# Mutational analysis of a nanobody against a DUF4177 domain-containing protein

The target was a DUF4177 domain-containing protein from Roseobacteraceae.

Target sequence: MKQFENEVMTFKNGSARDGVKMRDTLSELGLAGWEVVSVVPCDLGSRELMVFLKRELDEAAASQEDAA

Starting nanobody (the binder), numbered sequentially: QVQLVESGGGSVQAGGSLRLSCAASGYIDDSFAMGWFRQAPGKEREGVAALRLTDGSTYYADSVKGRFTVSLDNAKNTVYLQMNSLKPEDTALYYCAAFLLSSSGRIIVRNVIYWGQGTQVTVSA

Co-folded model of the target and the binder:
Amino acid sequence: MKQFENEVMTFKNGSARDGVKMRDTLSELGLAGWEVVSVVPCDLGSRELMVFLKRELDEAAASQEDAA
Amino acid sequence: QVQLVESGGGSVQAGGSLRLSCAASGYIDDSFAMGWFRQAPGKEREGVAALRLTDGSTYYADSVKGRFTVSLDNAKNTVYLQMNSLKPEDTALYYCAAFLLSSSGRIIVRNVIYWGQGTQVTVSA
Repeated sequence: MKQFENEVMTFKNGSARDGVKMRDTLSELGLAGWEVVSVVPCDLGSRELMVFLKRELDEAAASQEDAA
Repeated sequence: QVQLVESGGGSVQAGGSLRLSCAASGYIDDSFAMGWFRQAPGKEREGVAALRLTDGSTYYADSVKGRFTVSLDNAKNTVYLQMNSLKPEDTALYYCAAFLLSSSGRIIVRNVIYWGQGTQVTVSA
């Protein structure tokens, strides 16, 4: 049975440099198994973006406990 | 790429103090928290202290509240852990980390994105 963790992050969206930082951060999160679900502006000017993320829980996630 | 490098570990008598440092290289987004985890022999790695990068708010494990203080030097991109009133049960390998921190401030291993190599802290009776 597939189970998921959910997280919400906020990113600045005021410049092209902010976009590069967001891309690099999301890339690292992707390597850790986090998938972007949706993006929502936090304000009318979209100066901050709320990013909803999910990550599958599986047998590998359970092995992060000290039971190993 | 992000690298976290700890320093400041060592041996100290009970009641003593140590200050750990964690220098971060590379970009860590403000939406992360930075902080410290520890692992004592035979125990699970546990969260110790966290500092939320967006607003500077701090969170601590109950076992260290009032004794440990996490802080950030923005100019040096360095996070510190001031450890006072050390006890033998604080003996552990201490890891710097960058991680997702829940809104309630829970410091959990599975949310860590970047780990440091660890620095040993030994507190003798």

All structures and binding outcomes were predicted from modelled complexes, not measured.

## CDR1 and the surface around target M9

The first trial made F32K in CDR1, where F32 had packed against target M9, T25 and L29. The variant was predicted to bind worse than the starting design, which remained the running best. It had no reliable pose, plausibly because a charged lysine suited this largely nonpolar patch poorly.

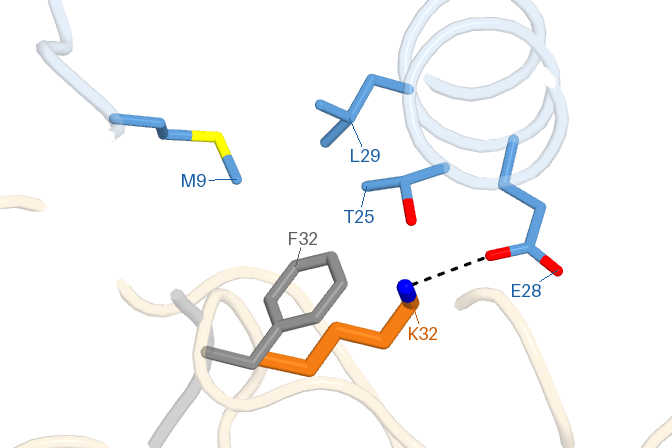
F32K near target M9, T25, E28 and L29, with the old side chain gray, the new one orange and target residues blue. These views use one predicted model apiece and draw its polar contacts as dashes; the discussion ignores those that don't recur across predictions.

S31D replaced a serine that rested against target M9. The model made this variant a tighter partner, and it became the running best. D31 kept that contact and added a hydrogen bond to the backbone of target T10, the likely source of the gain.

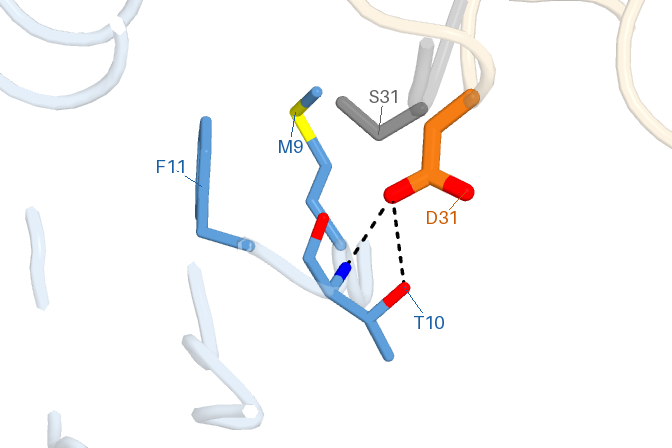
S31D beside target M9, T10 and F11.

Y27F+D31T+N111D altered the binder's contacts with target K21, M9 and T10, and R55, respectively. Predicted affinity sank far below the running best, and no dependable pose emerged. Threonine may have been too short to replace D31's hydrogen bond, although any of the mutations could have been responsible.

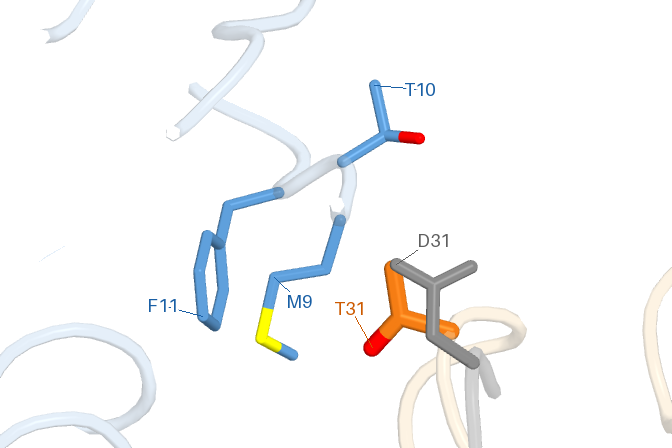
D31T beside target M9, T10 and F11.

## CDR3 and the neighbouring CDR1 contacts

L100F+I108Y changed a leucine touching target W34 and an isoleucine with no steady contact. Per the model, the pair enhanced recognition, and both were carried forward. F100 reached target E7, M9, L29 and W34, while Y108 met target E65. The larger ring probably filled the hydrophobic patch better, outweighing contacts lost from binder D29 to target F11 and from binder R110 to target R55 and E56.

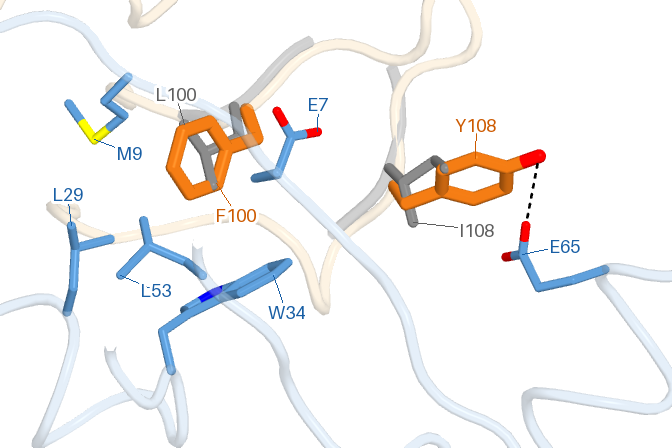
L100F+I108Y with target E7, M9, L29, W34, L53 and E65.

Y27R+F32G replaced the aromatic residues lying against target K21 and against target M9, T25 and L29. The variant was predicted to bind far worse and could not be placed with confidence. Glycine offered no side chain for packing, and arginine may have repelled target K21.

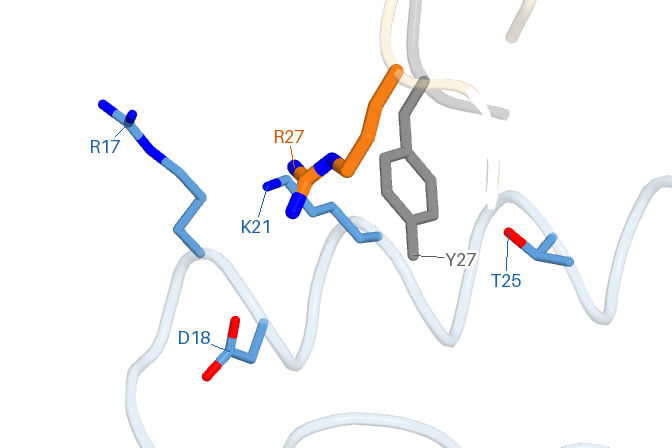
Y27R, overlaid on the earlier design's pose, near target R17, D18, K21 and T25.

F32S+Y108K+N111D changed the same phenylalanine, the tyrosine on target E65 and the asparagine hydrogen-bonded to target R55. The model found a far looser partner with no settled pose. Although the new charges appeared complementary to the target, they presumably could not offset the loss of F32.

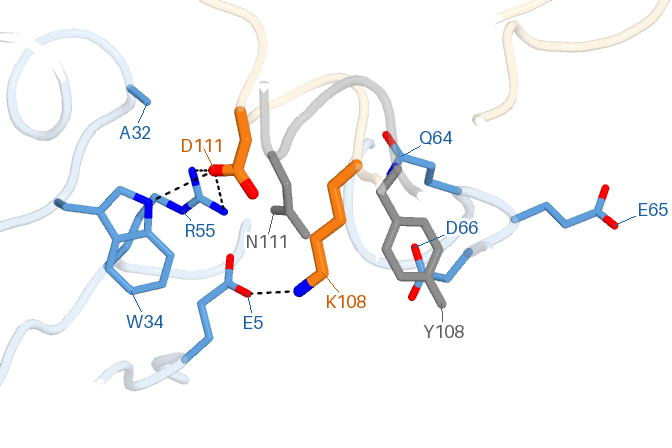
Y108K+N111D with target E5, W34, R55 and E65 among the surrounding residues.

F32M+I113E targeted F32 together with I113, which lay against target E28 and L29. Expected affinity fell far below the running best, again without a credible pose. Methionine preserved hydrophobicity but not the ring, and glutamate probably brought an unfavourable charge near target E28. Their effects could not be separated.

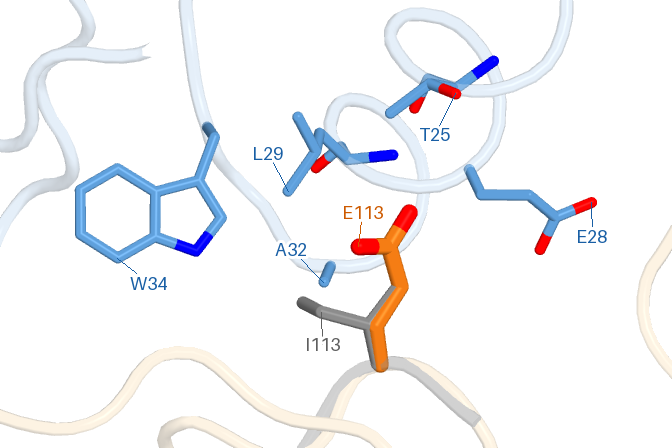
I113E, overlaid on the earlier design's pose, near target T25, E28, L29, A32 and W34.

## Binder position 29 and CDR2

D29N removed the charge from a binder residue touching target M9. In the model, it greatly impaired recognition and was not retained. The pose shifted: N29 touched target K21 and hydrogen-bonded to target T25, while binder D30 and D31 formed salt bridges with target K21. These apparently failed to compensate for losing the contacts of binder Y27 with target K21, D31 with the target T10 backbone, and F32 with target M9.

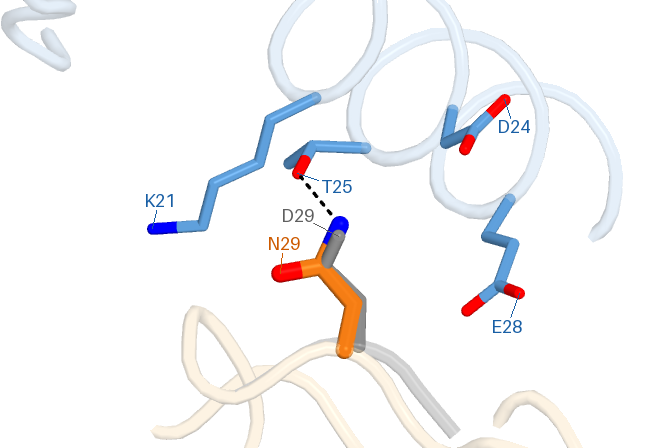
D29N, with the old binder overlaid on the new pose, near target K21, D24, T25 and E28.

D29N+T54I+D55S combined that mutation with changes at two CDR2 positions lacking steady target contacts. This variant was predicted to bind far better and became the running best. N29 now stayed on target M9 and hydrogen-bonded to the target T10 backbone. Neither I54 nor S55 made steady contact, so the contacts did not explain the reversal. One or both may have acted indirectly, perhaps by influencing the conformation of CDR1.

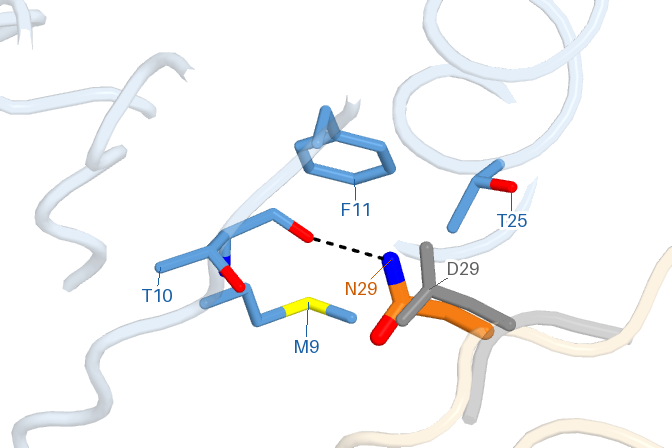
D29N beside target M9, T10, F11 and T25.

## The target strand from E7 to T10

N29D+D31S+F100L restored three starting residues. Binder N29 and D31 had bonded to the target T10 backbone, D31 also to T10 itself, and F100 had spanned target E7, M9, L29 and W34. The model judged the variant a far looser partner. D29 and S31 touched only target M9, and L100 only target W34, suggesting that the lost hydrogen bonds and packing were jointly important.

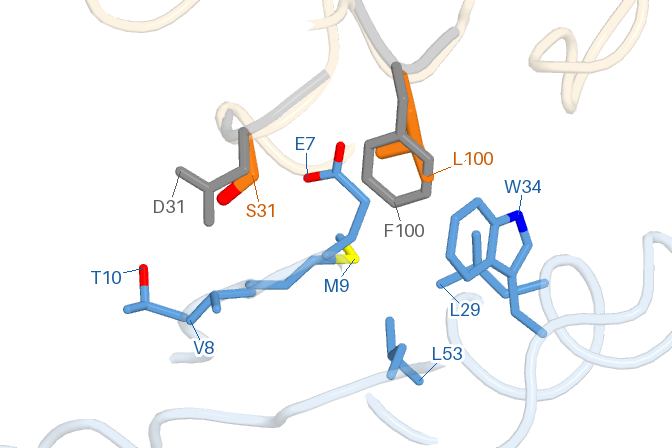
F100L+D31S with target E7, V8, M9, T10, L29, W34 and L53.

D31Q+F100G+Y108M altered the aspartate on target T10, the ring on target W34 and a tyrosine now only grazing target E65 and A68. Computed affinity dropped far below the running best, and the pose was uncertain. Glycine probably left the hydrophobic patch uncovered, while glutamine may have disturbed the bonding to target T10.

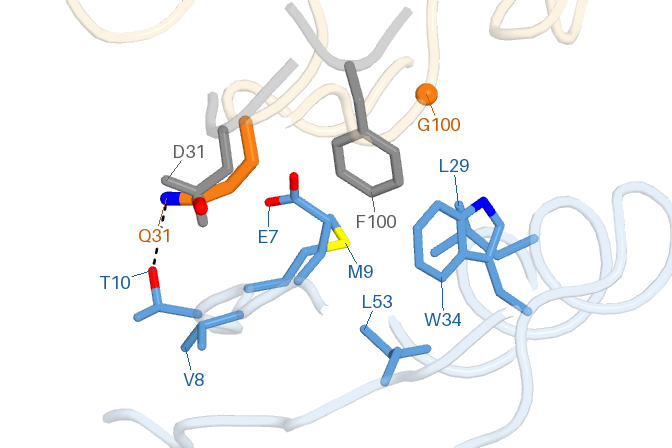
D31Q+F100G with target E7, V8, M9, T10, L29, W34 and L53.

## CDR3 near target E5, R55 and E65

N111E replaced the asparagine hydrogen-bonded to target R55. Predicted recognition stayed about the same, and N111 was kept. E111 formed a salt bridge with target R55 but lay close to the like-charged target E5, so attraction and repulsion may have cancelled. Binder D31 also lost a hydrogen bond to target T10, though not the backbone one.

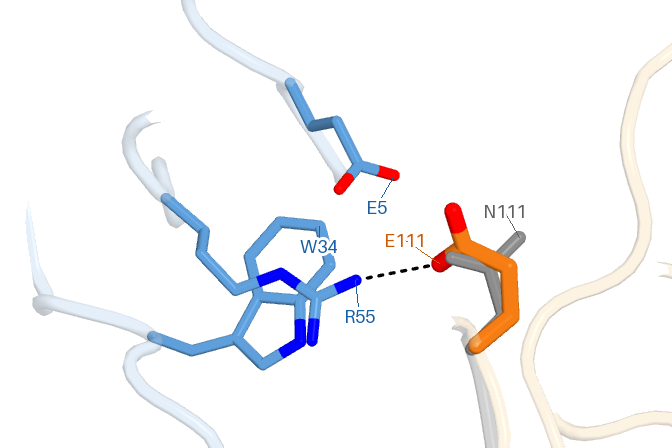
N111E among target E5, W34 and R55.

D31I+R110S+Y114N changed the aspartate on target T10, the tyrosine on target E28 and an extensively engaged arginine. R110 had formed salt bridges with target E5 and E65, packed against target L57 and made a backbone hydrogen bond to target R55, despite their like charges. The variant was predicted to bind far worse, with no trustworthy pose. Losing the salt bridges was a plausible cause, but so was either accompanying mutation.

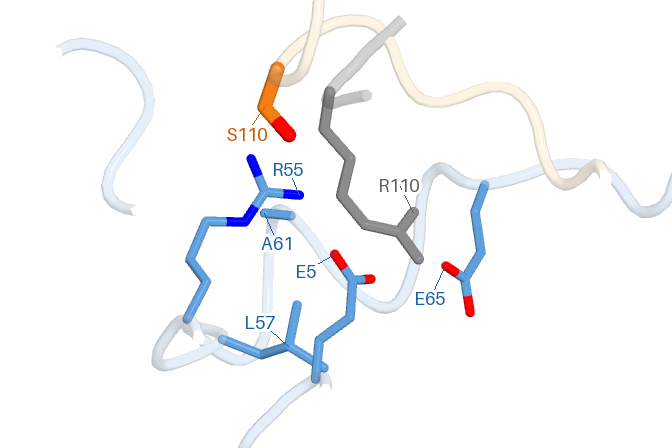
R110S among target E5, R55, L57, A61 and E65.

## Aromatic positions and CDR1 hydrogen bonds

N29V+F32W+F100H replaced an asparagine bonded to target T10 and both phenylalanines on target M9 and L29. The modelled variant was a far looser partner whose pose remained unresolved. Valine lacked a hydrogen-bonding side chain, tryptophan may have been too bulky, and histidine may have been too polar.

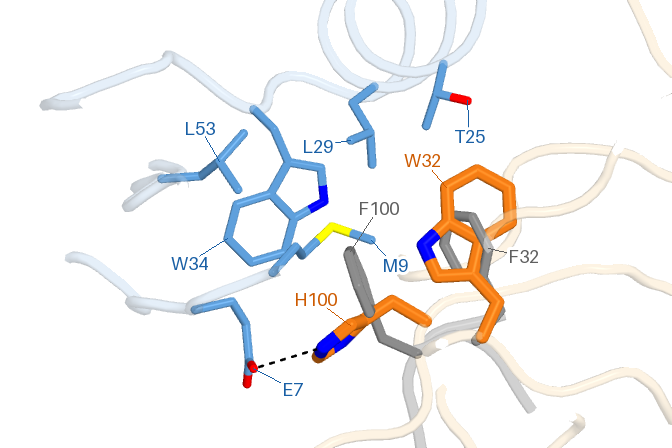
F100H+F32W with target E7, M9, T25, L29, W34 and L53.

Y108S removed the ring that brushed target E65 and A68. Predicted affinity stayed roughly level with the running best, which kept Y108. S108 made no steady contact, and binder R110 lost its packing on target L57. This tolerance suggested that L100F had supplied most of the earlier gain from L100F+I108Y.

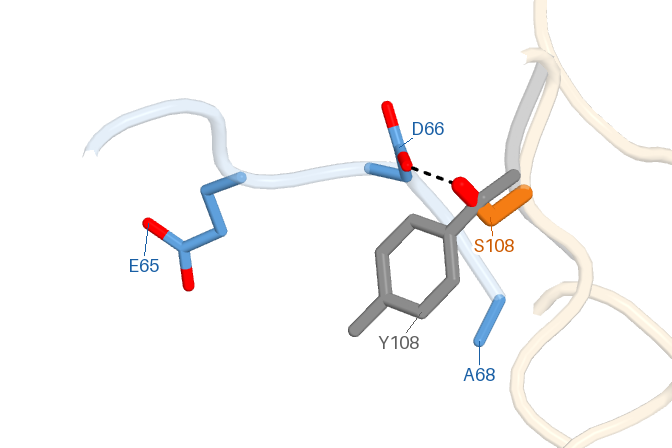
Y108S near target E65, D66 and A68.

Y27P+D31N+R106P altered the binder's contacts with target K21, with target M9 and T10, and, marginally, with target E65. Per the model, recognition was severely impaired, and no convincing pose was found. The prolines may have distorted their loops, so the conservative D31N could not be judged separately.

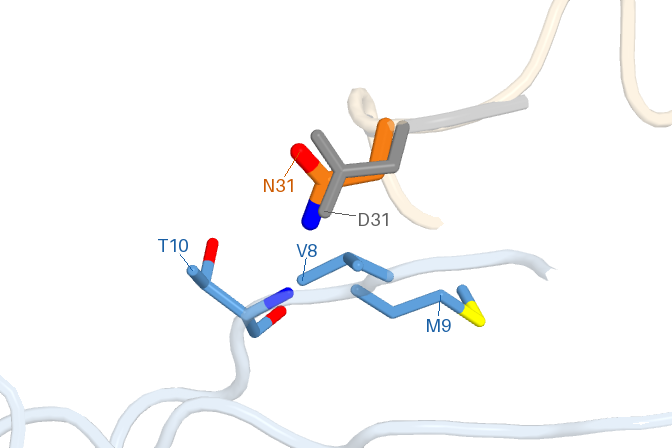
D31N, overlaid on the earlier design's pose, beside target V8, M9 and T10.

Y27S+F100L reduced the side chains resting on target K21 and on target E7, M9, L29 and W34. The variant was predicted to bind far worse. S27 still touched target K21, but L100 reached only target E7 and W34, and binder R110 left target L57. Poorer hydrophobic coverage probably contributed, as may the smaller residue at position 27.

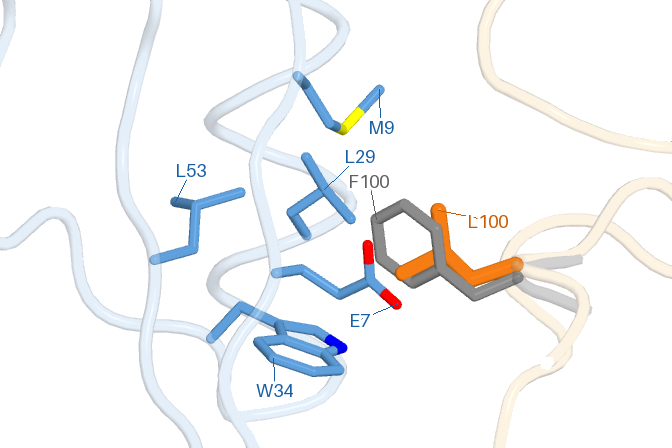
F100L with target E7, M9, L29, W34 and L53.

N29K+D31L replaced both binder residues that touched target M9 and bonded to the target T10 backbone. The model gave a far looser partner with no reliable pose. Leucine's side chain could not form hydrogen bonds, and lysine was probably a poor geometric substitute for asparagine.

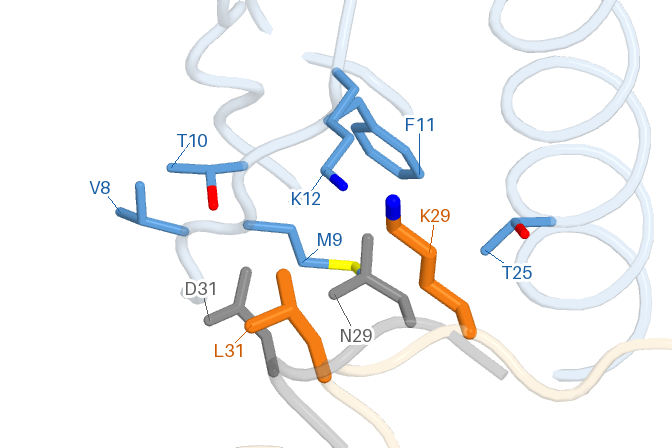
D31L+N29K near target V8, M9, T10, F11, K12 and T25.

## Requirements of the interface

The best design overall carried D29N+S31D+T54I+D55S+L100F+I108Y. It had a confidently modelled interface and was predicted to bind far better than the start.

Final sequence: QVQLVESGGGSVQAGGSLRLSCAASGYINDDFAMGWFRQAPGKEREGVAALRLISGSTYYADSVKGRFTVSLDNAKNTVYLQMNSLKPEDTALYYCAAFFLSSSGRIYVRNVIYWGQGTQVTVSA

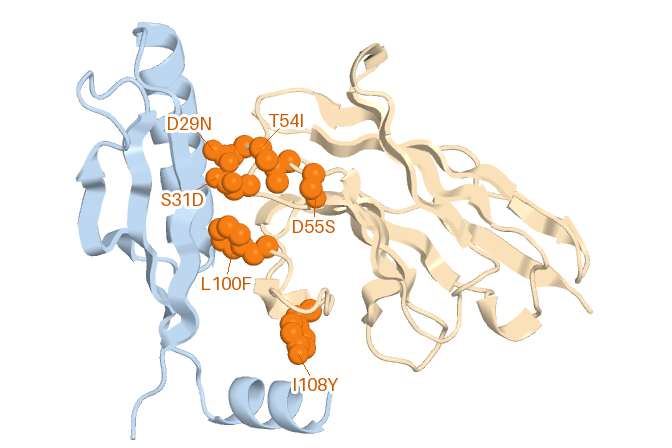
The final complex, with the target pale blue, the binder pale orange and side chains differing from the start as orange spheres.

The predictions favoured phenylalanine at binder positions 32 and 100, covering the target's hydrophobic surface around M9, L29 and W34. Alongside it, they favoured short polar side chains, binder N29 and D31, bonding to the target T10 backbone. N29 was beneficial only when accompanied by the CDR2 pair I54 and S55.

The modelled interface also supported keeping binder R110 against target E5 and E65, Y27 against target K21, I113 against target E28 and L29, and Y114 against target E28, although none was mutated alone. Binder position 108 tolerated serine, and position 111 tolerated glutamate. The predictions argued against lysine at position 32 and, less directly, against other replacements of either phenylalanine, loss of the hydrogen bonds to target T10, and an acidic residue at position 113.